User: The target is a TetR family transcriptional regulator from Pseudomonadota: MRVKTHWHKDGKQRTVPQVASVVALIIWKVTEETVTHIQQDKFEIASQEQAFAMIEEFLAFFIQLADRVSYVRLGSDLRPPFMQALAKRIAETFDENALPRLGPPGEEGYKSRFIATLNQRLGDYAGFDYADEPDFPVLRYLGNRIMDVMAKHDQSWIIDQIIEIEAPRALAQVQKGLRELLVPDGMTL
The starting design is a 64-residue minibinder: SSDADESFEDLLEAAAKVFPDFFKMDVDEFLEFADKLPENLDNEEFDKVLEKLGRALRIFLEEL

Predicted complex (target, then binder):
């Protein structure tokens, strides 16, 4: 027997774009907290450029997680528009935060940069064989993506930090949000 | 969407004041806030409330 969640307490209906916007903010919040925890644990983040490169990797990881959870929980009518709205909203949030901190982009905008990264990572993440609970291989992949943007002296330690501490902590929060929000009976197009 | 009215502008200001530190609230607190948003908001109005909250709280990556 499932306990009623706050989100659907009174039989409320929310549109797919509305649900996606709430999920996007949860993902953004948890990503920012995760990067902050890494810095507080004395890993070096030497520039805002490096910080936003790390942010991109976590956002891509959580978007692919959201896709897997939506595959399990949503039908074929709801999942595609949900994922489209989610990716769009996260890309907009990324752009809004990157511009004032990194300054004007030199070539393509930060939204286009993020979408390009996302598409590449979604292709890679699709190769992992898990349903909706990330396991060691995908967490190791994420750890390697973060290692690639870390200072050389942190590279030998960051993967274990991601796998054992940061990803489990972040996943607990994001999976909770996804389970609460991705309820097809409470969603409309 | 529609032009902002007095009650919608009041909601925007209330959102900015009720959650002054978005990154210190937990997911349950944020879900409760989102659940209480008026059901009559269209998608653009809904996004404006959430965007204003996120922009008002801003992400702080110290010493970036």
Where does it sit?

Model: Every structure and binding change here is a computational prediction, not an observation. Binder F22, F30, F46 and L50 cover a hydrophobic patch formed by target V22, L25 and I26. Binder A34 through E39 lie along a target loop carrying W7, K12 and R14, while target K29 hydrogen-bonds to the binder's backbone. Each mutant is compared with the template, the best design so far.

User: Will the target be bound less tightly after L to E at position 37, R to Y at 58 and L to K at 64?

Model: Yes, less tightly, by prediction. In the template, binder L37 makes a backbone hydrogen bond with target R14, R58 grazes target R101, and L64 has no lasting contact. The mutant cannot be placed reliably, so contacts don't explain the loss.

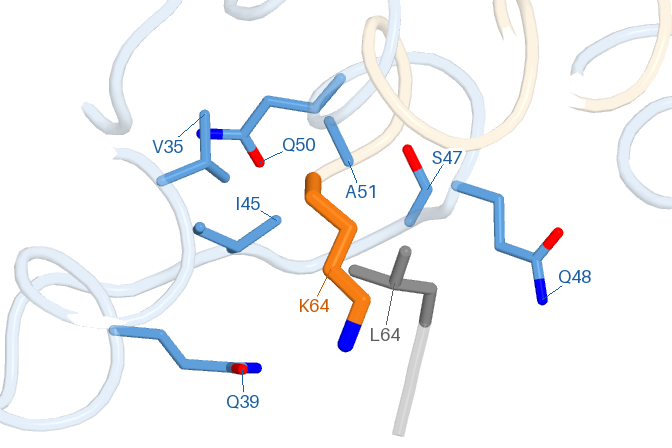
L to K at position 64, overlaid on the template's pose near target V35, Q39 and Q48, with the old side chain gray, the new one orange and target residues blue. Only one of the repeated predictions is pictured each time, with dashes for its possible hydrogen bonds; the text follows the consensus of the predictions, so the two can differ.

User: Predict how affinity shifts with M to E at position 25, L to Y at 50 and E to Y at 51.

Model: Downward; predicted affinity drops. Binder M25 has a backbone hydrogen bond with target K29, L50 rests against target S21, V22 and L25, and E51 sits near the like-charged target E96. Tyrosine may crowd position 50, but the mutant's pose is uncertain and no edit is isolated.

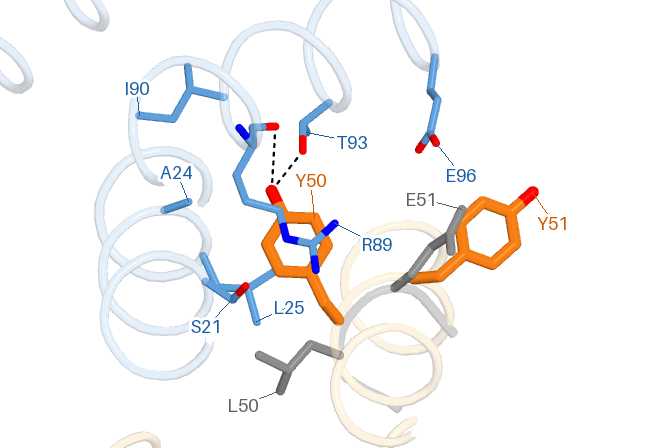
L to Y at position 50 and E to Y at 51, with target S21, L25 and E96.

User: Would you expect V to L at position 27 to help the binder engage?

Model: No, modelled engagement seems unaffected, so the template stays. Leucine keeps valine's contacts with target I26 and Q173 and also reaches K176. Elsewhere, binder L61 meets target R101, while binder F22 loses its backbone hydrogen bond to target K29.

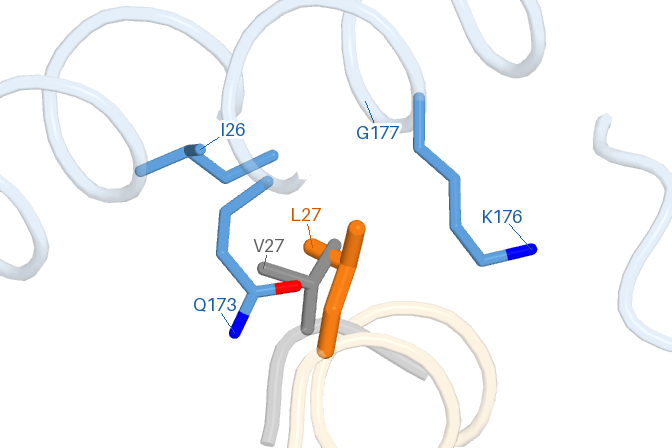
V to L at position 27, with target I26, Q173 and K176.

User: Claim: the mutant with D to N at position 35 and the template bind about equally. True or false?

Model: True, about equally in the prediction, and the edit is not kept. Neutral asparagine gives up the salt bridge to target K12 and contact with H6, but retains packing against W7 and backbone hydrogen bonds with K12 and R14. The charge therefore seems dispensable.

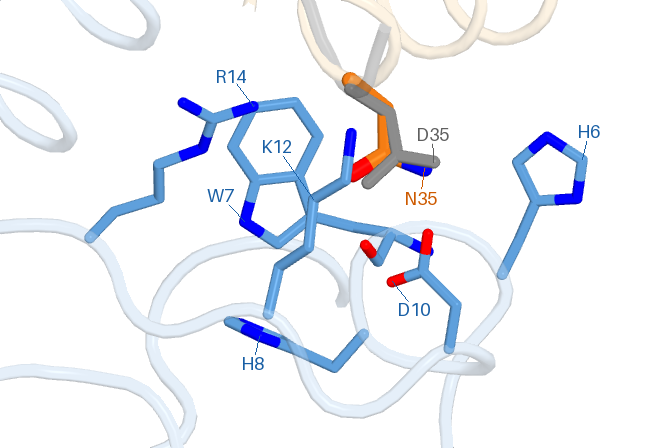
D to N at position 35, with target H6, W7, K12 and R14.

User: What's F to R at position 46 likely to do to binding?

Model: Diminish it, the model suggests. Binder F46 lies against target R14, Q18 and V22, and the mutant has no dependable pose. Arginine plausibly sacrifices hydrophobic packing while bringing a positive charge near target R14.

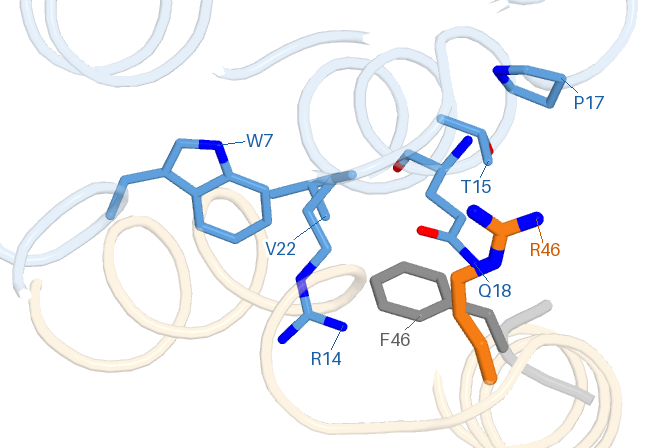
F to R at position 46, overlaid on the template's pose near target R14, Q18 and V22.

User: Should I expect a boost from F to Y at position 22, D to F at 26 and F to Y at 46?

Model: No, expect a decline. Binder F22 leans on target L25 and K29, D26 only brushes that lysine, and F46 covers target V22. The added hydroxyls may be costly to bury, though three edits and an unresolved pose leave the cause open.

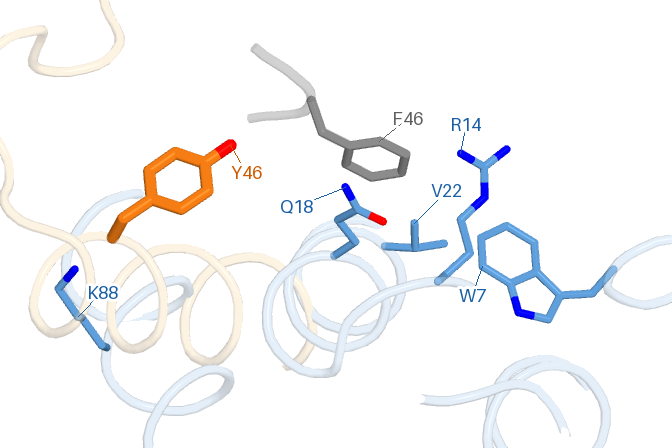
F to Y at position 46, overlaid on the template's pose near target R14, Q18 and V22.

User: Will the target be bound less tightly after F to M at position 23, M to S at 25 and E to S at 51?

Model: No, about as tightly by prediction, so the template stands. Binder M23 loses phenylalanine's packing against target K29 and E32 and merely skims E33. Binder S25 preserves the backbone hydrogen bond to target K29, and S51 removes a negative charge near target E96. Binder L57 and L61 gain contacts with target L25 and I55 respectively, so gains may offset losses.

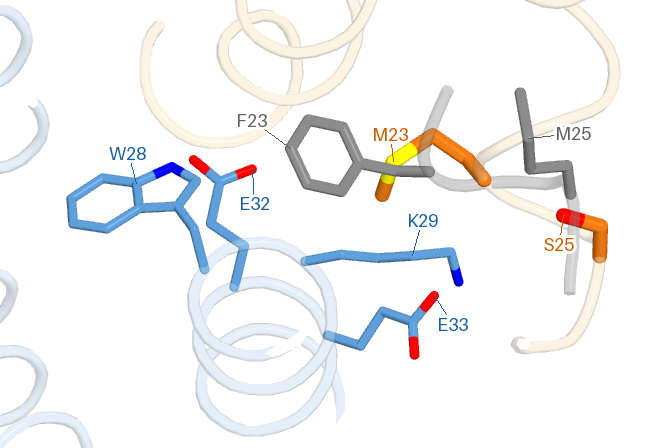
F to M at position 23 and M to S at 25, with target K29, E32 and E33.

User: Predict which way D to S at position 47 shifts affinity.

Model: Downward; computed affinity falls. Binder D47 hydrogen-bonds to target S21. Serine may be too short to replace it, although the mutant's placement is too uncertain to confirm that.

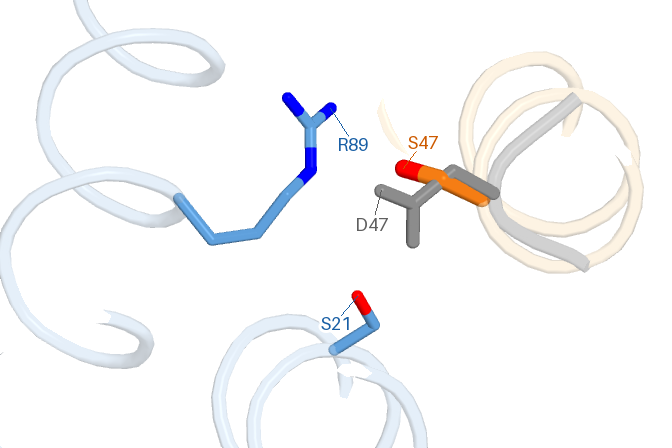
D to S at position 47, with target S21 and R89.

User: Would you expect A to E at position 34, F to V at 46 and E to A at 62 to help?

Model: No, they are predicted to hinder engagement. Binder A34 nestles against target W7 and V22, F46 shares that valine, and E62 has no stable partner. No convincing pose emerges. Burying a charge at 34 or shrinking the side chain at 46 could each be responsible.

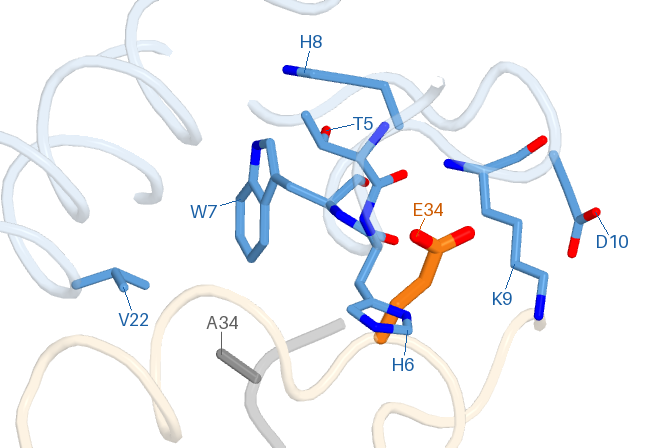
A to E at position 34, overlaid on the template's pose near target W7 and V22.

User: Claim: L to F at position 53 leaves binding about equal to the template's. True or false?

Model: False; the mutant is predicted to bind far better and becomes the template. Leucine makes no consistent target contact, whereas phenylalanine reaches target L25. The larger ring probably covers the hydrophobic patch more fully. Binder E39 also gains a hydrogen bond to the backbone of target Q13, although binder F30 and L50 lose touch with target V22 and S21 respectively.

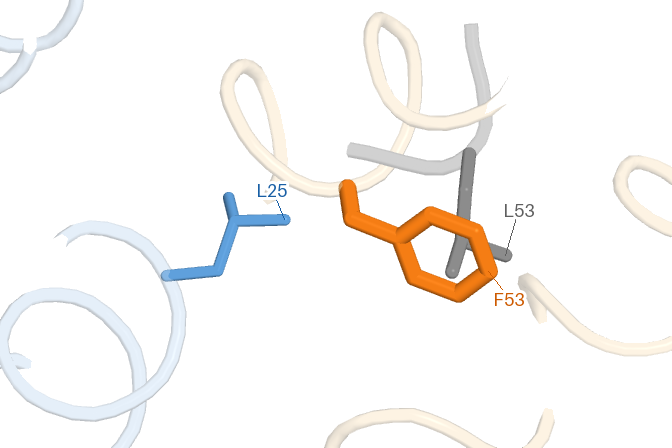
L to F at position 53, with target L25.

User: What are A to G at position 34, L to I at 50 and L to N at 57 likely to do?

Model: Greatly diminish predicted binding. In this template, binder A34 touches target V22, L50 touches target L25, and L57 lies among target W28, E32, F52 and R101. Polar asparagine may suit those aromatic neighbours poorly, and glycine may loosen the helix, but there is no trustworthy pose to check either idea.

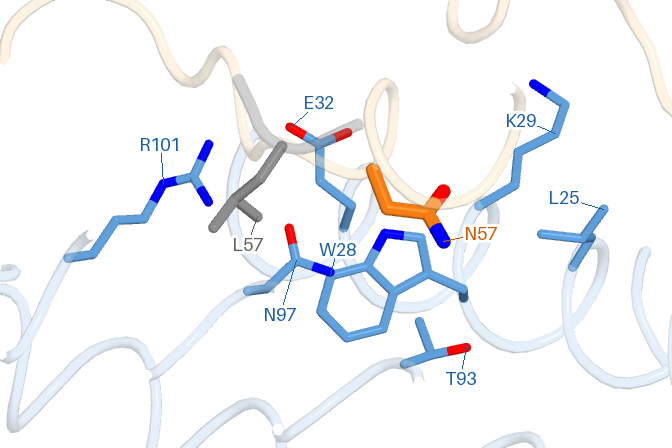
L to N at position 57, overlaid on the template's pose near target W28, E32 and R101.

User: Should I expect F to I at position 30 to boost binding?

Model: No, expect a decline. Binder F30 covers target L25 and I26, whereas isoleucine meets target K29 instead. Binder L50 also shifts from target L25 to S21 and V22, and backbone hydrogen bonds to target W28 and E32 disappear. The ring seems to help seat the binder on the patch.

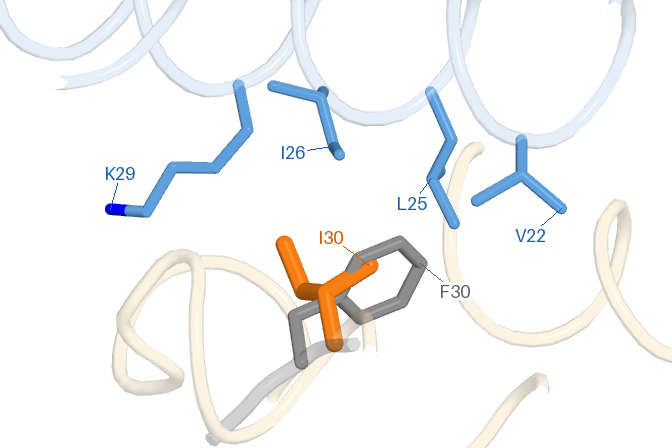
F to I at position 30, with target L25, I26 and K29.

User: Will the target be bound less tightly after V to Y at position 27, F to E at 46 and I to L at 59?

Model: Yes, far less tightly in the model. Binder V27 contacts target I26 and Q173, F46 contacts target Q18 and V22, and I59 contacts target V35, A51 and I55. The mutant's pose is unclear. Every mutant so far that replaces F46 fares worse, making glutamate a suspect without clearing the other edits.

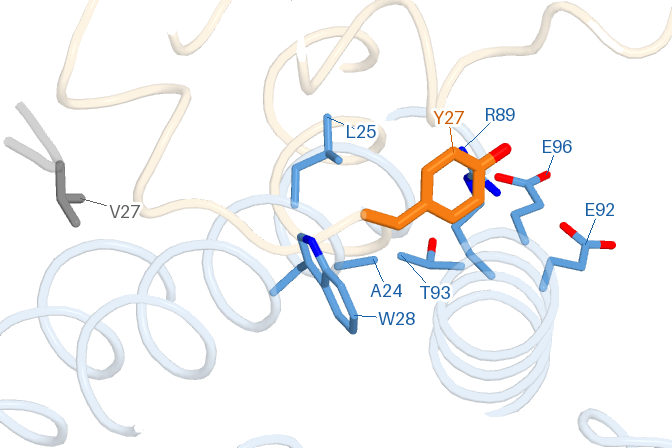
V to Y at position 27, overlaid on the template's pose, with target L25, W28 and T93.

User: Predict the direction in which V to I at position 27 shifts affinity.

Model: Neither direction; predicted affinity is about unchanged, and valine stays. Both side chains touch target I26 and Q173. Binder I59 gains a backbone hydrogen bond with target E32, while binder D28 loses packing against target K176. As with leucine, an extra carbon seems tolerated but unrewarded.

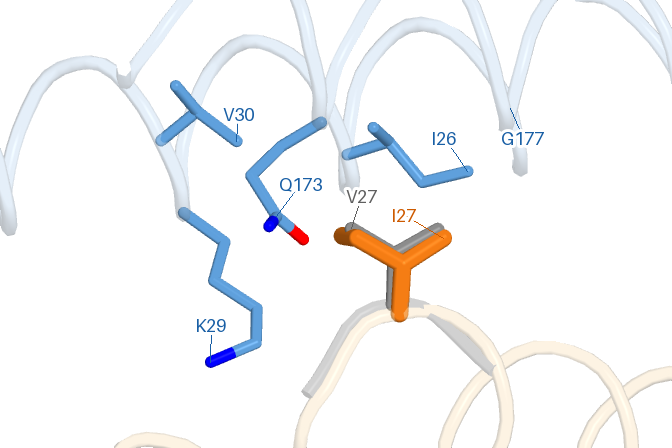
V to I at position 27, with target I26 and Q173.

User: Would you expect E to A at position 32, E to D at 39 and R to P at 58 to help?

Model: Yes, they are predicted to help greatly, and this mutant becomes the template. Binder position 32 has no persistent contact either way. Binder D39 still touches target K12 but loses the hydrogen bond to Q13. Binder P58 rests against target E32, replacing arginine's salt bridge and backbone hydrogen bond. Binder I59 now makes a backbone hydrogen bond with that glutamate, and binder F23 reaches target W28. Proline may stiffen the loop in a useful shape, but no edit can be credited alone.

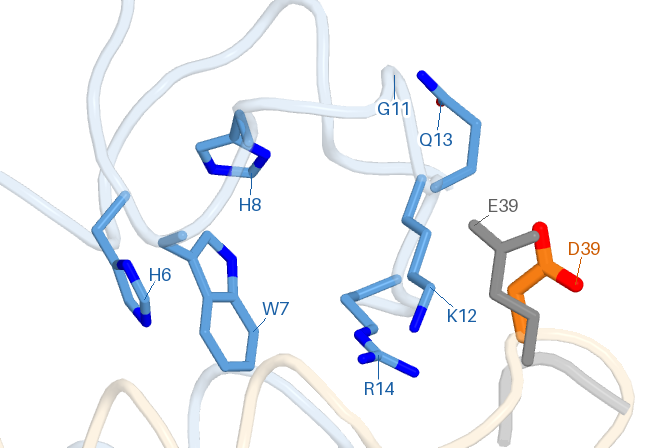
E to D at position 39, with target K12, Q13 and R14.

User: Claim: the mutant with F to K at position 23, V to I at 27 and G to Q at 54 binds about as well as the template. True or false?

Model: False; it is predicted to bind far worse. Binder K23 trades aromatic packing against target W28, K29 and E32 for a salt bridge to E32 and a backbone hydrogen bond to K29. Binder Q54 contacts target T93 and E96 but loses glycine's backbone hydrogen bond to N97. Binder I27 still touches target I26 and Q173 and is neutral alone in the earlier template, so suspicion falls on the other two edits.

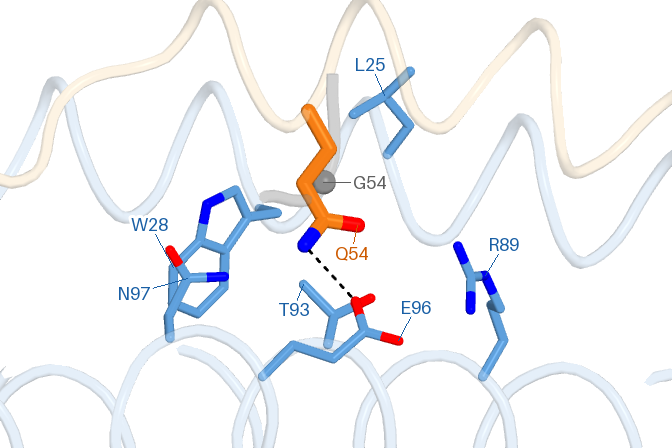
G to Q at position 54, with target T93, E96 and N97.

User: Which design is best overall?

Model: The one carrying L to F at position 53, E to A at 32, E to D at 39 and R to P at 58. It has a confidently modelled interface and is predicted to bind far better than the start: SSDADESFEDLLEAAAKVFPDFFKMDVDEFLAFADKLPDNLDNEEFDKVLEKFGRALPIFLEEL

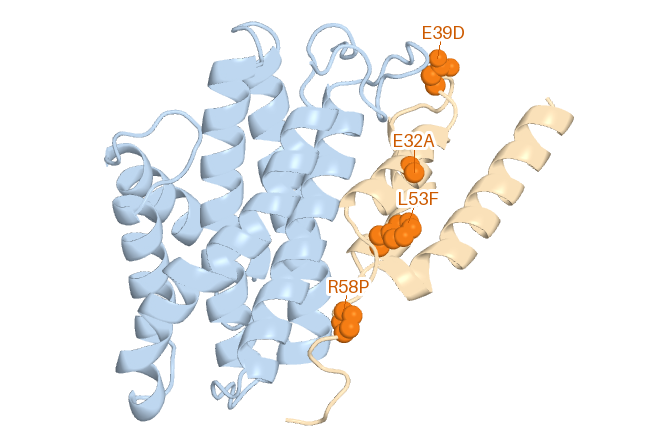
The final complex, with the target pale blue, the binder pale orange and side chains that differ from the start as orange spheres.

User: What does this target want from a binder?

Model: The predictions favor broad hydrophobic cover over target V22, L25 and I26. Single edits support phenylalanine at binder positions 30, 46 and 53, with F22 and L50 packing alongside. At the polar edge, they favor binder D47, which pairs with target S21 and R89 in the final design.

Evidence from combined edits is less direct, but supports keeping aromatic F23 and hydrophobic L57 against target W28, small A34 and G54, and P58 together with A32 and D39. Binder position 27 accepts valine, leucine or isoleucine, and position 35 seems not to need its charge.

Avoid charge at binder position 46 and smaller side chains at 30 or 47, and don't assume that a new salt bridge repays lost aromatic packing.